Editing a nanobody against Drosophila Nuclear RNA export factor 2

The target was a fusion of Nuclear RNA export factor 2 and Panoramix from Drosophila melanogaster.

Target sequence: SQAEEDSLDVKDHKLLLFQEVTGLISTWVTSIVEEADWDFERALKLFIQKNADHEIPDLAFAKLGSHMNTVNLSKADKRSLAVARAELVLEQIQQKAN

Starting nanobody (the binder), numbered sequentially along the chain: QVQLVESGGGLVQAEGSLRLSCLVSGDIPDDYFLGWYRQAPGKQREFVARITSYDGTDYADSVRGRFTISKDNSKKTLYLQMGSLQPEDTAVYYCRLLARDGYWGQGTQVTVSS

Backbone model:
């Protein structure tokens, strides 16, 4: 039978996925996703904007690489990777909309 | 592994107040989302309130201004202070910790009589 998902799990999934993409700690994840009104594409755009505006401290990227080998990643490398991943995901979302 | 145990539910009259607790034990991650969810009879489980490991909070519109989520890290306890209770708030209330894995408590019944 098909797997059943409720509306509860959609928001939880968005939080976890956004954290996975950006590497941001939970407070920054919820702040951005809520400001974006739970629109995942808008949240990615907002993340990129806030980073470019120097609003996100290096310490916020503490979750990047929890699944990846982070032994050799500097704070600057973590930020750069997070932005690159966010841009890639955003591009994929925009291509599917066409 | 994480365990969640809710308490503090009961019967309360409309306009009354109740404080729910959720004891969090086990291998608690350093970064997480903690929340309260509820399920009324015949309805799907719905989000009530969320707090992060860094104390960011978020509320469902139906409870904003009436409920307050908080936590005490030293006691490993999540709280939900519920005020101005109405019969529509009657539900089983569940605690959830969300990180890499998601964990649920077994729930505590809140009944609001008119």
């Amino acid at each position: 039978s098909q797997a059943e998902e409720d509306s509860l799990d959609v928001k939880d999934h968005k939080l976890l996925l956004f954290q996975e993409v950006t590497g941001l700690i939970s407070t920054w994840v919820t702040s951005i996703v809520e400001e974006a009104d739970w629109d995942f594409e808008r949240a990615l755009k907002l993340f990129i904007q806030k980073n470019a505006d120097h609003e996100i401290p290096d310490l916020a990227f503490a979750k990047l690489g929890s699944h990846m080998n982070t032994v050799n990643l500097s704070k600057a490398d973590k930020r750069s990777l997070a932005v690159a991943r966010a841009e890639l995901v955003l591009e994929q979302i925009q291509q599917k909309a066409n | 592994q994480v365990q969640l145990v809710e308490s503090g539910g009961g019967l309360v009259q409309a306009e009354g107040s109740l404080r729910l607790s959720c004891l969090v034990s086990g291998d608690i991650p350093d970064d997480y989302f903690l929340g309260w969810y509820r399920q009324a009879p015949g309805k799907q489980r719905e989000f009530v309130a969320r707090i992060t490991s860094y104390d960011g909070t978020d509320y469902a519109d139906s409870v904003r201004g009436r409920f307050t989520i908080s936590k005490d890290n030293s006691k490993k306890t999540l709280y939900l202070q519920m005020g101005s209770l109405q019969p529509e708030d009657t539900a089983v209330y569940y605690c959830r910790l969300l990180a890499r894995d998601g964990y649920w408590g077994q729930g505590t019944q809140v009944t609001v009589s008119s």

All structures and binding effects described here were computed rather than measured, so however plausible, they remain predictions.

1. With D31R + F33L + D55A, the binder's predicted hold on the target loosened greatly, and the model could not place it reliably. In CDR1, binder D31 had hydrogen-bonded to target Q19 and S26 and rested against I25 and K63, while binder F33 had covered target L15, S26, V29 and T30. Binder D55, in CDR2, had no lasting contact. Reversing a charge beside a lysine and shrinking an aromatic side chain could each have done harm, but the variant did not separate them.

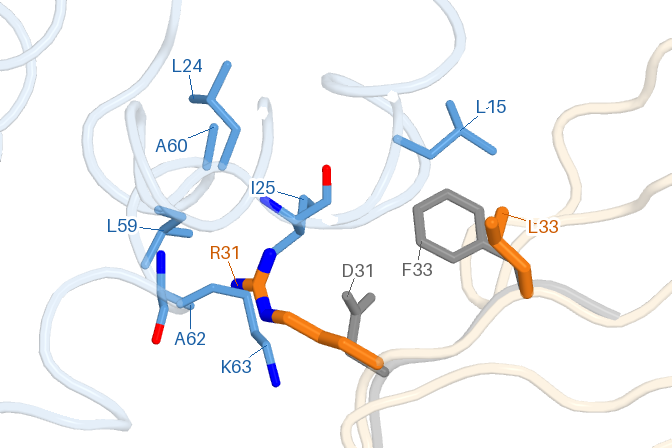
D31R + F33L laid onto the earlier design's pose near target L15, I25 and K63, with old side chains gray, new ones orange and target residues blue. Each close-up shows one of several predicted models, with close polar atoms joined by dashes; some don't hold up in repeat predictions, and the text doesn't count them.

2. G56K + A99T probably left the binder binding much more tightly. In CDR2, G56 had only grazed target T27, whereas the lysine lay along target T27, T30 and S31 and formed a salt bridge with E34. Position 99, in CDR3, brushed target L16 both before and after. Elsewhere, the backbone of binder D31 gained a hydrogen bond to target K63, while binder F33 and D58 lost their packing on target T30 and E34, respectively. Lysine's long stem and positive tip offered the likelier explanation, although neither edit was tried alone. Both were carried forward.

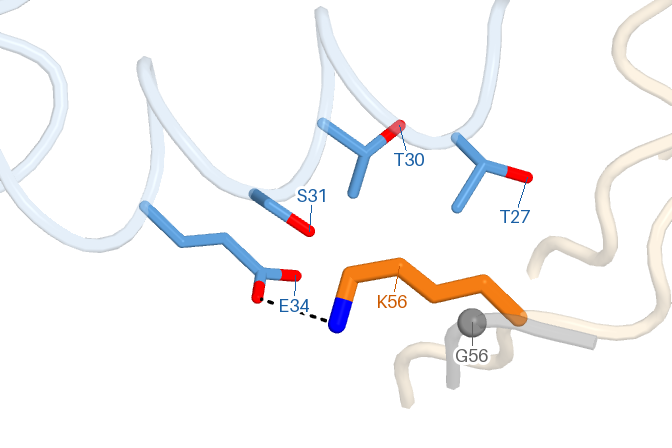
G56K with target T27, T30, S31 and E34.

3. In comparison to the best design so far, the binder carrying R100I showed a predicted loss of affinity. In that design, R100 of CDR3 formed a salt bridge with target E20. Isoleucine gave this up for a glancing contact with target L16, apparently a poor exchange in this setting, and the edit was not kept.

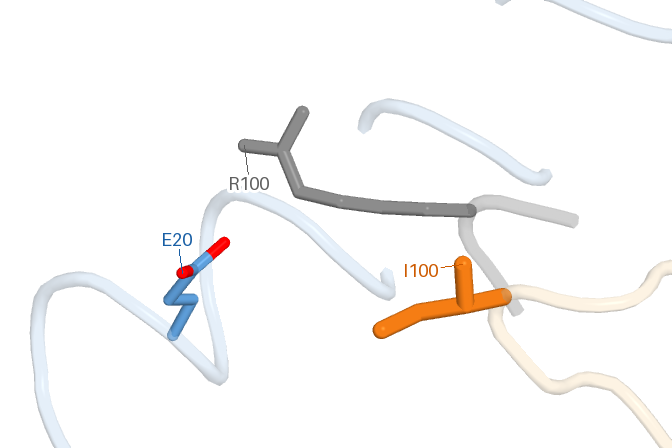
R100I with target E20.

4. D31R + D58P rendered the binder far less potent at binding in the model, which found no dependable arrangement for the pair. Arginine again replaced the aspartate that bonded to target Q19 and S26. Proline removed a negative charge from beside target E34, but also constrained the backbone at the end of CDR2. Either edit could have been responsible, though D31R had now appeared in both of the steep declines.

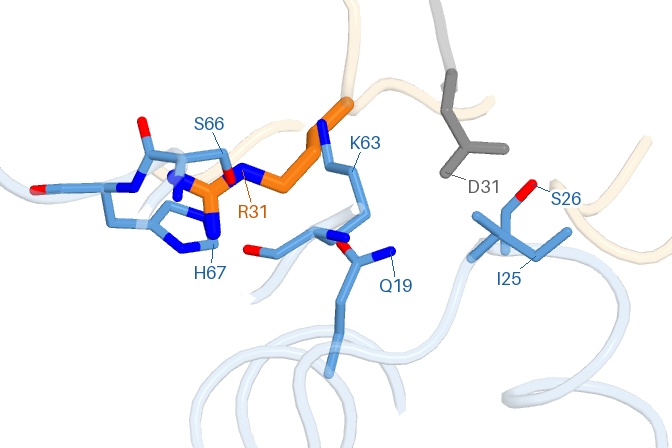
D31R laid onto the earlier design's pose near target Q19, I25, S26 and K63.

5. Per the model, P29S probably did little to alter affinity. Binder P29, in CDR1, had scarcely reached target K63, and serine formed a hydrogen bond to it. A bond to a flexible lysine may be worth little when water can serve equally well. Proline was retained.

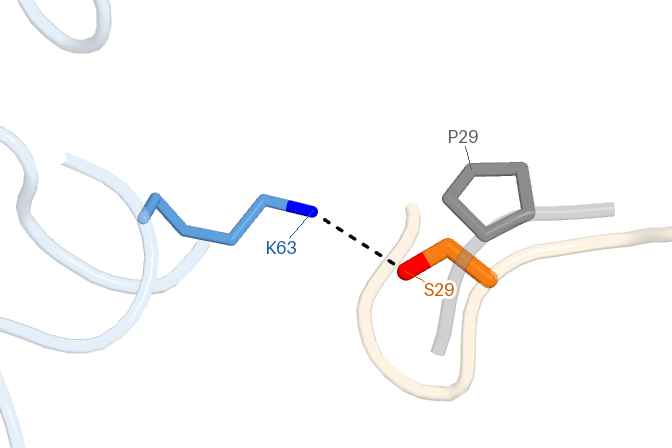
P29S with target K63.

6. With Y54V, the binder's modelled grip on the target weakened. The CDR2 tyrosine had leaned on I25 in a target loop, while the shorter valine sat against target T27. Two other hydrogen bonds disappeared, from the backbone of binder Y32 to target S26 and from binder T52 to target T27. The branched side chain may have nudged its neighbours out of position, and the edit was dropped.

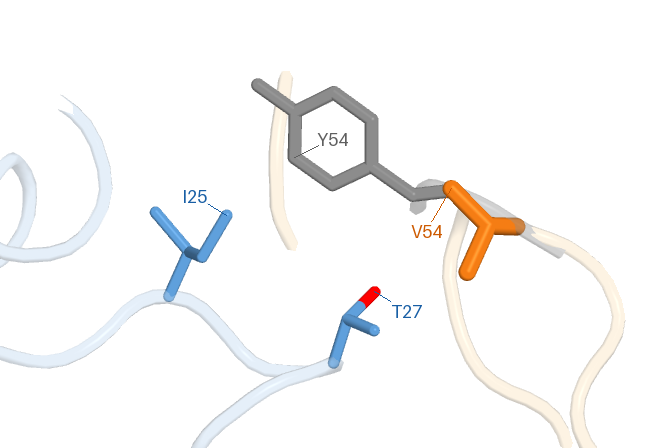
Y54V with target I25 and T27.

7. D31L probably left the binder binding far less tightly, and no trustworthy model of the complex emerged. This variant isolated position 31. Leucine is close to aspartate in shape, but its side chain could not supply the hydrogen bonds to target Q19 and S26, the latter including the target backbone. The site therefore seemed to need polar chemistry as well as a suitable size.

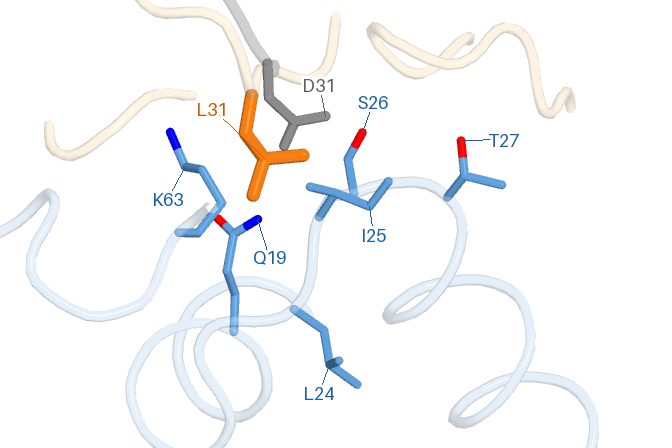
D31L laid onto the earlier design's pose near target Q19, I25, S26 and K63.

8. Relative to the best design so far, the binder carrying Y32F + Y54G + R100I showed a predicted gain in affinity. Binder F32, in CDR1, kept the backbone hydrogen bond to target S26, which needed no tyrosine hydroxyl. G54 gave up the packing on target I25 and only skimmed T27, and I100 lost the salt bridge to target E20. Binder S53, however, gained a hydrogen bond to target S26. Glycine may have let CDR2 settle into a better fit, but no single edit could be credited, and the contacts did not explain why R100I was now tolerated. All three edits were carried forward.

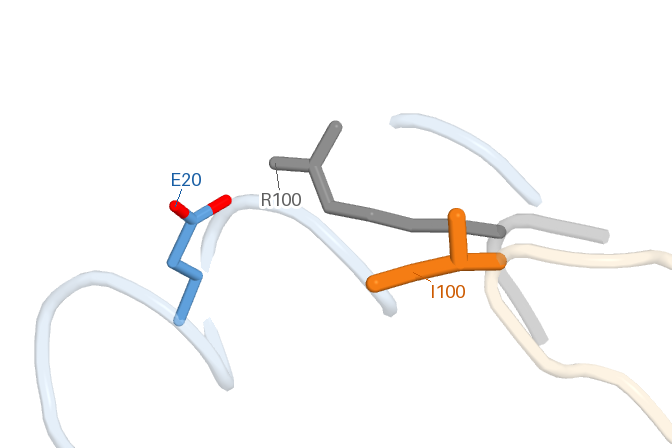
R100I, one edit of this variant, with target E20.

9. D58S rendered the binder more potent at binding, according to the prediction. Binder D58 had held its negative charge close to that of target E34, and serine formed a hydrogen bond to the same glutamate. Replacing a repulsion with an attraction was the probable source of the gain. This variant became the best design so far.

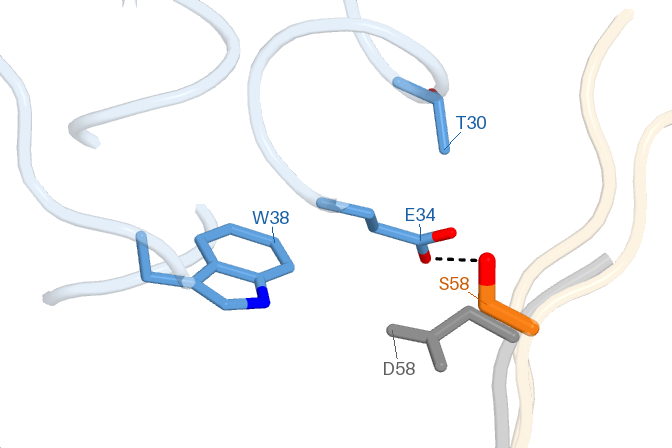
D58S with target T30, E34 and W38.

10. Per the model, R50P probably lowered affinity sharply. Binder R50, at the base of CDR2, had formed a salt bridge with target D12 and lain against L15 on the same helix. Proline made no lasting contact, and binder L98 also lost its packing on target L16. The missing arginine was a likely cause, although proline may also have distorted the binder's strand.

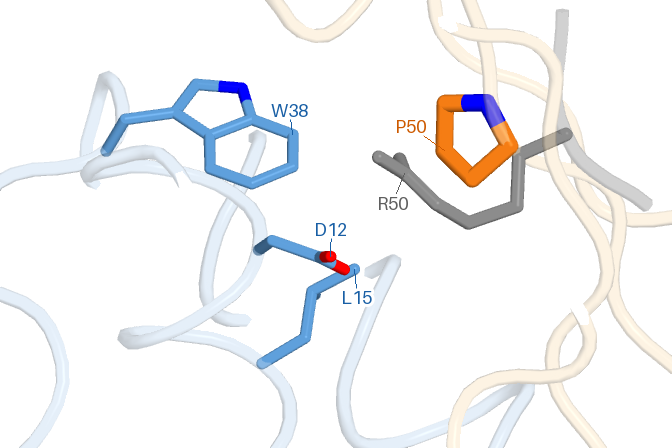
R50P with target D12, L15 and W38.

11. With F33W + R50E + L98V, the predicted hold on the target slackened greatly, and the binder's placement became uncertain. All three original residues had touched target L15, with L98 of CDR3 also lying against target D12 and L16. Tryptophan added bulk, valine shortened the reach, and glutamate put a negative charge where arginine had paired with target D12. Their separate costs could not be told apart.

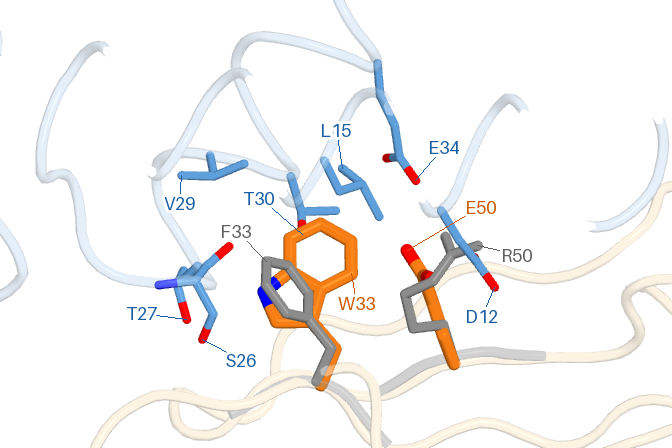
F33W + R50E laid onto the earlier design's pose near target D12, L15, S26 and V29.

12. S53T + T99I probably left the binder binding less tightly. Threonine at position 53 lost serine's hydrogen bond to target S26, perhaps because its extra methyl group turned the hydroxyl away. Isoleucine at position 99 merely brushed target L16, as threonine had. A new hydrogen bond from the backbone of binder G54 to target T27 apparently did not compensate, and neither edit was kept.

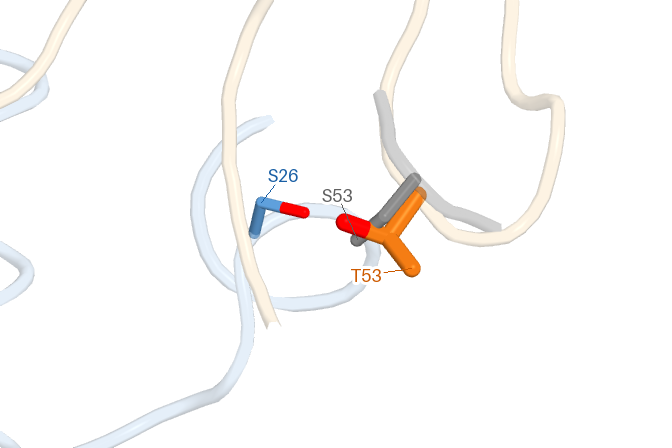
S53T with target S26.

13. Compared with the best design so far, the binder carrying T52V + S58Y + T99Y showed a large predicted loss of affinity, with no reliable binding geometry. In CDR2, T52 had fitted against target S26 and T27 and hydrogen-bonded to T27, a bond that valine's side chain cannot make. Tyrosines replaced both the small serine bonded to target E34 and the threonine near target L16. Lost hydrogen bonding, crowding or both could have accounted for the result.

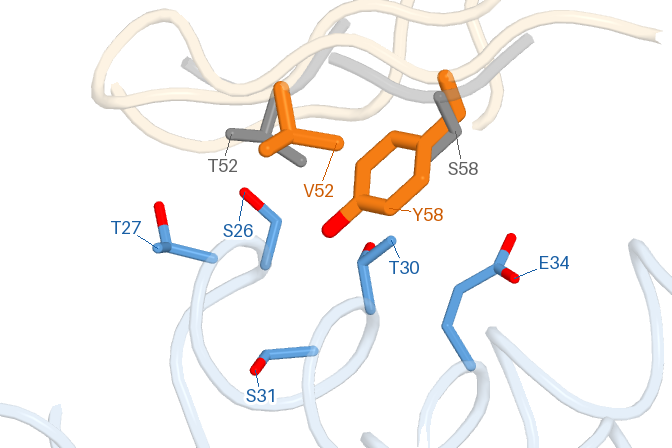
T52V + S58Y with target S26, T27, T30, S31 and E34.

14. F33H + S53N rendered the binder much less potent at binding in the prediction, which left its position unresolved. Histidine offered a smaller, more polar ring to the largely hydrophobic patch at target L15 and V29. Asparagine was bulkier than the serine that had bonded to target S26. Both were plausible misfits, but neither was isolated.

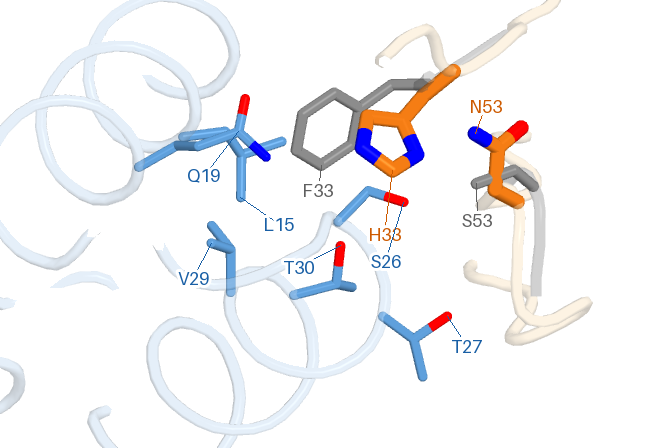
F33H + S53N laid onto the earlier design's pose near target L15, S26 and V29.

15. Per the model, F33I + R50K probably lowered affinity steeply, and the binder could not be positioned with any certainty. Isoleucine preserved hydrophobic character and lysine preserved positive charge. However, the first lacked the flat ring that had covered target L15, S26 and V29, and the second lacked arginine's broad guanidinium group for pairing with target D12. Shape thus appeared to matter at one or both positions.

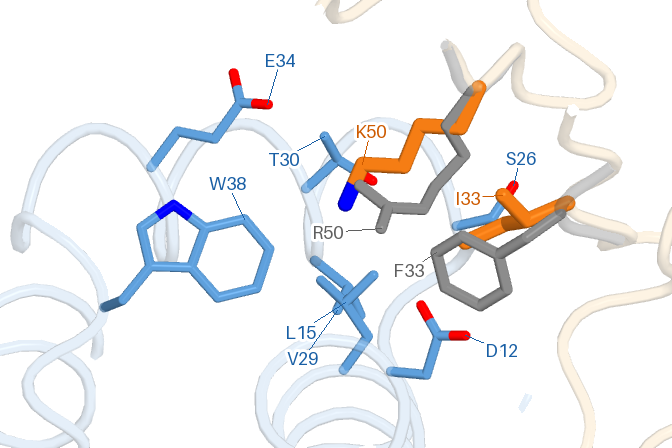
F33I + R50K laid onto the earlier design's pose near target D12, L15, S26 and V29.

16. With G54A + L98F, the binder's computed hold on the target loosened markedly, and the modelled complex was unreliable. Phenylalanine may have been too large for the space that binder L98 filled against target D12, L15 and L16. Alanine may also have restricted the CDR2 turn near target T27, so the loss could not be assigned to either edit.

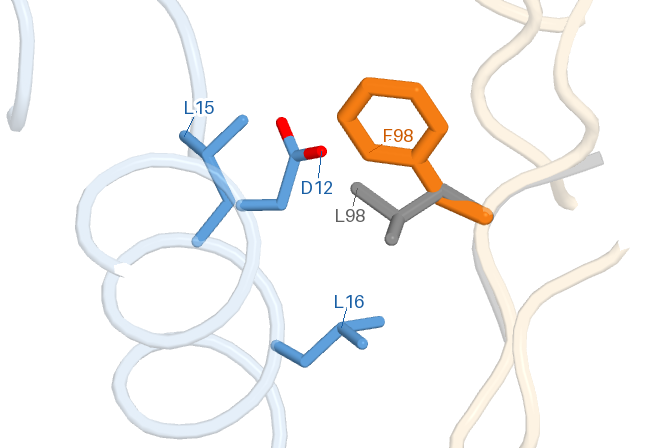
L98F with target D12, L15 and L16.

17. I100F probably left the binder binding about as tightly as before. Isoleucine had only skimmed target L16, whereas phenylalanine lay against target H13, L16 and L17. The contacts did not explain why this added packing brought no clear benefit, and isoleucine stayed.

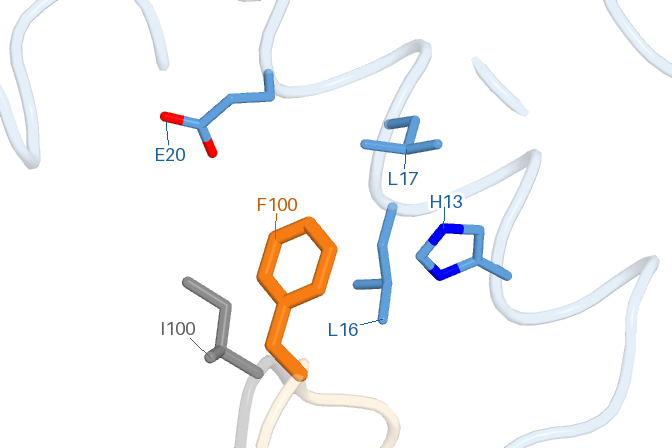
I100F with target H13, L16, L17 and E20.

18. In comparison to the best design so far, the binder carrying D31T showed a large predicted loss of affinity and no credible placement. Threonine is small and polar, but its hydroxyl apparently could not replace the carboxylate bonded to target Q19 and S26. Together with the leucine and arginine variants, this suggested a specific need for aspartate's geometry and negative charge.

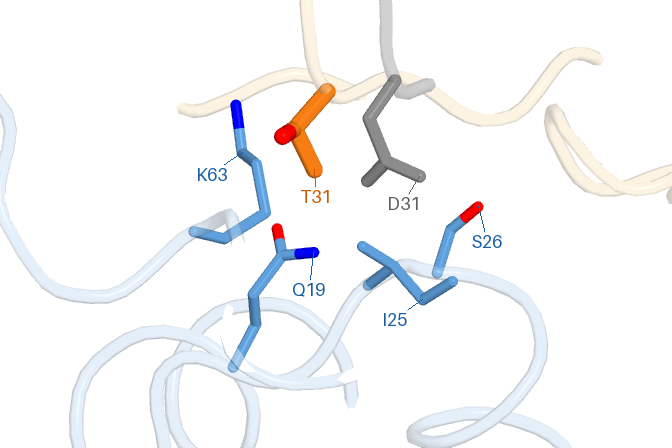
D31T laid onto the earlier design's pose near target Q19, I25, S26 and K63.

The best design overall was variant 9, which carried Y32F + Y54G + G56K + D58S + A99T + R100I. It was predicted to bind far better than the starting nanobody, and its interface was modelled with confidence.

Final sequence: QVQLVESGGGLVQAEGSLRLSCLVSGDIPDDFFLGWYRQAPGKQREFVARITSGDKTSYADSVRGRFTISKDNSKKTLYLQMGSLQPEDTAVYYCRLLTIDGYWGQGTQVTVSS

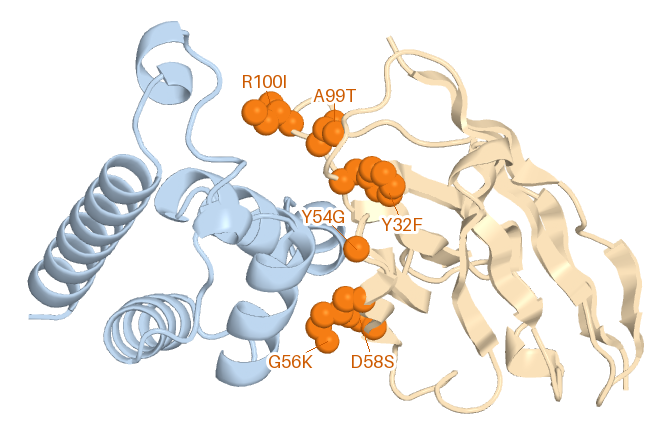
The whole final complex, with the target pale blue, the binder pale orange and side chains that differ from the start shown as orange spheres.

For this target, the predictions favored a binder with aspartate at position 31, bonding to target Q19 and S26, and arginine at position 50, pairing with target D12. Binder R96 and framework Y37 also engaged that target aspartate, although neither was varied. Around target L15, L16 and V29, the preferred side chains were phenylalanine at binder position 33 and leucine at 98, with the caution that both were changed only alongside other residues.

Along the target helix from S26 to E34, the predictions favored small hydroxyl-bearing side chains at binder positions 52, 53 and 58. The best design combined these with glycine at 54 and a lysine at 56 that reached target E34. Binder position 29 tolerated serine, and position 100 accepted phenylalanine in place of isoleucine, without clear benefit. The changes to avoid were replacing binder D31 or R50, placing a negative charge beside target E34 and, less certainly, altering the size or shape of the binder side chains that fitted around target L15 and S26.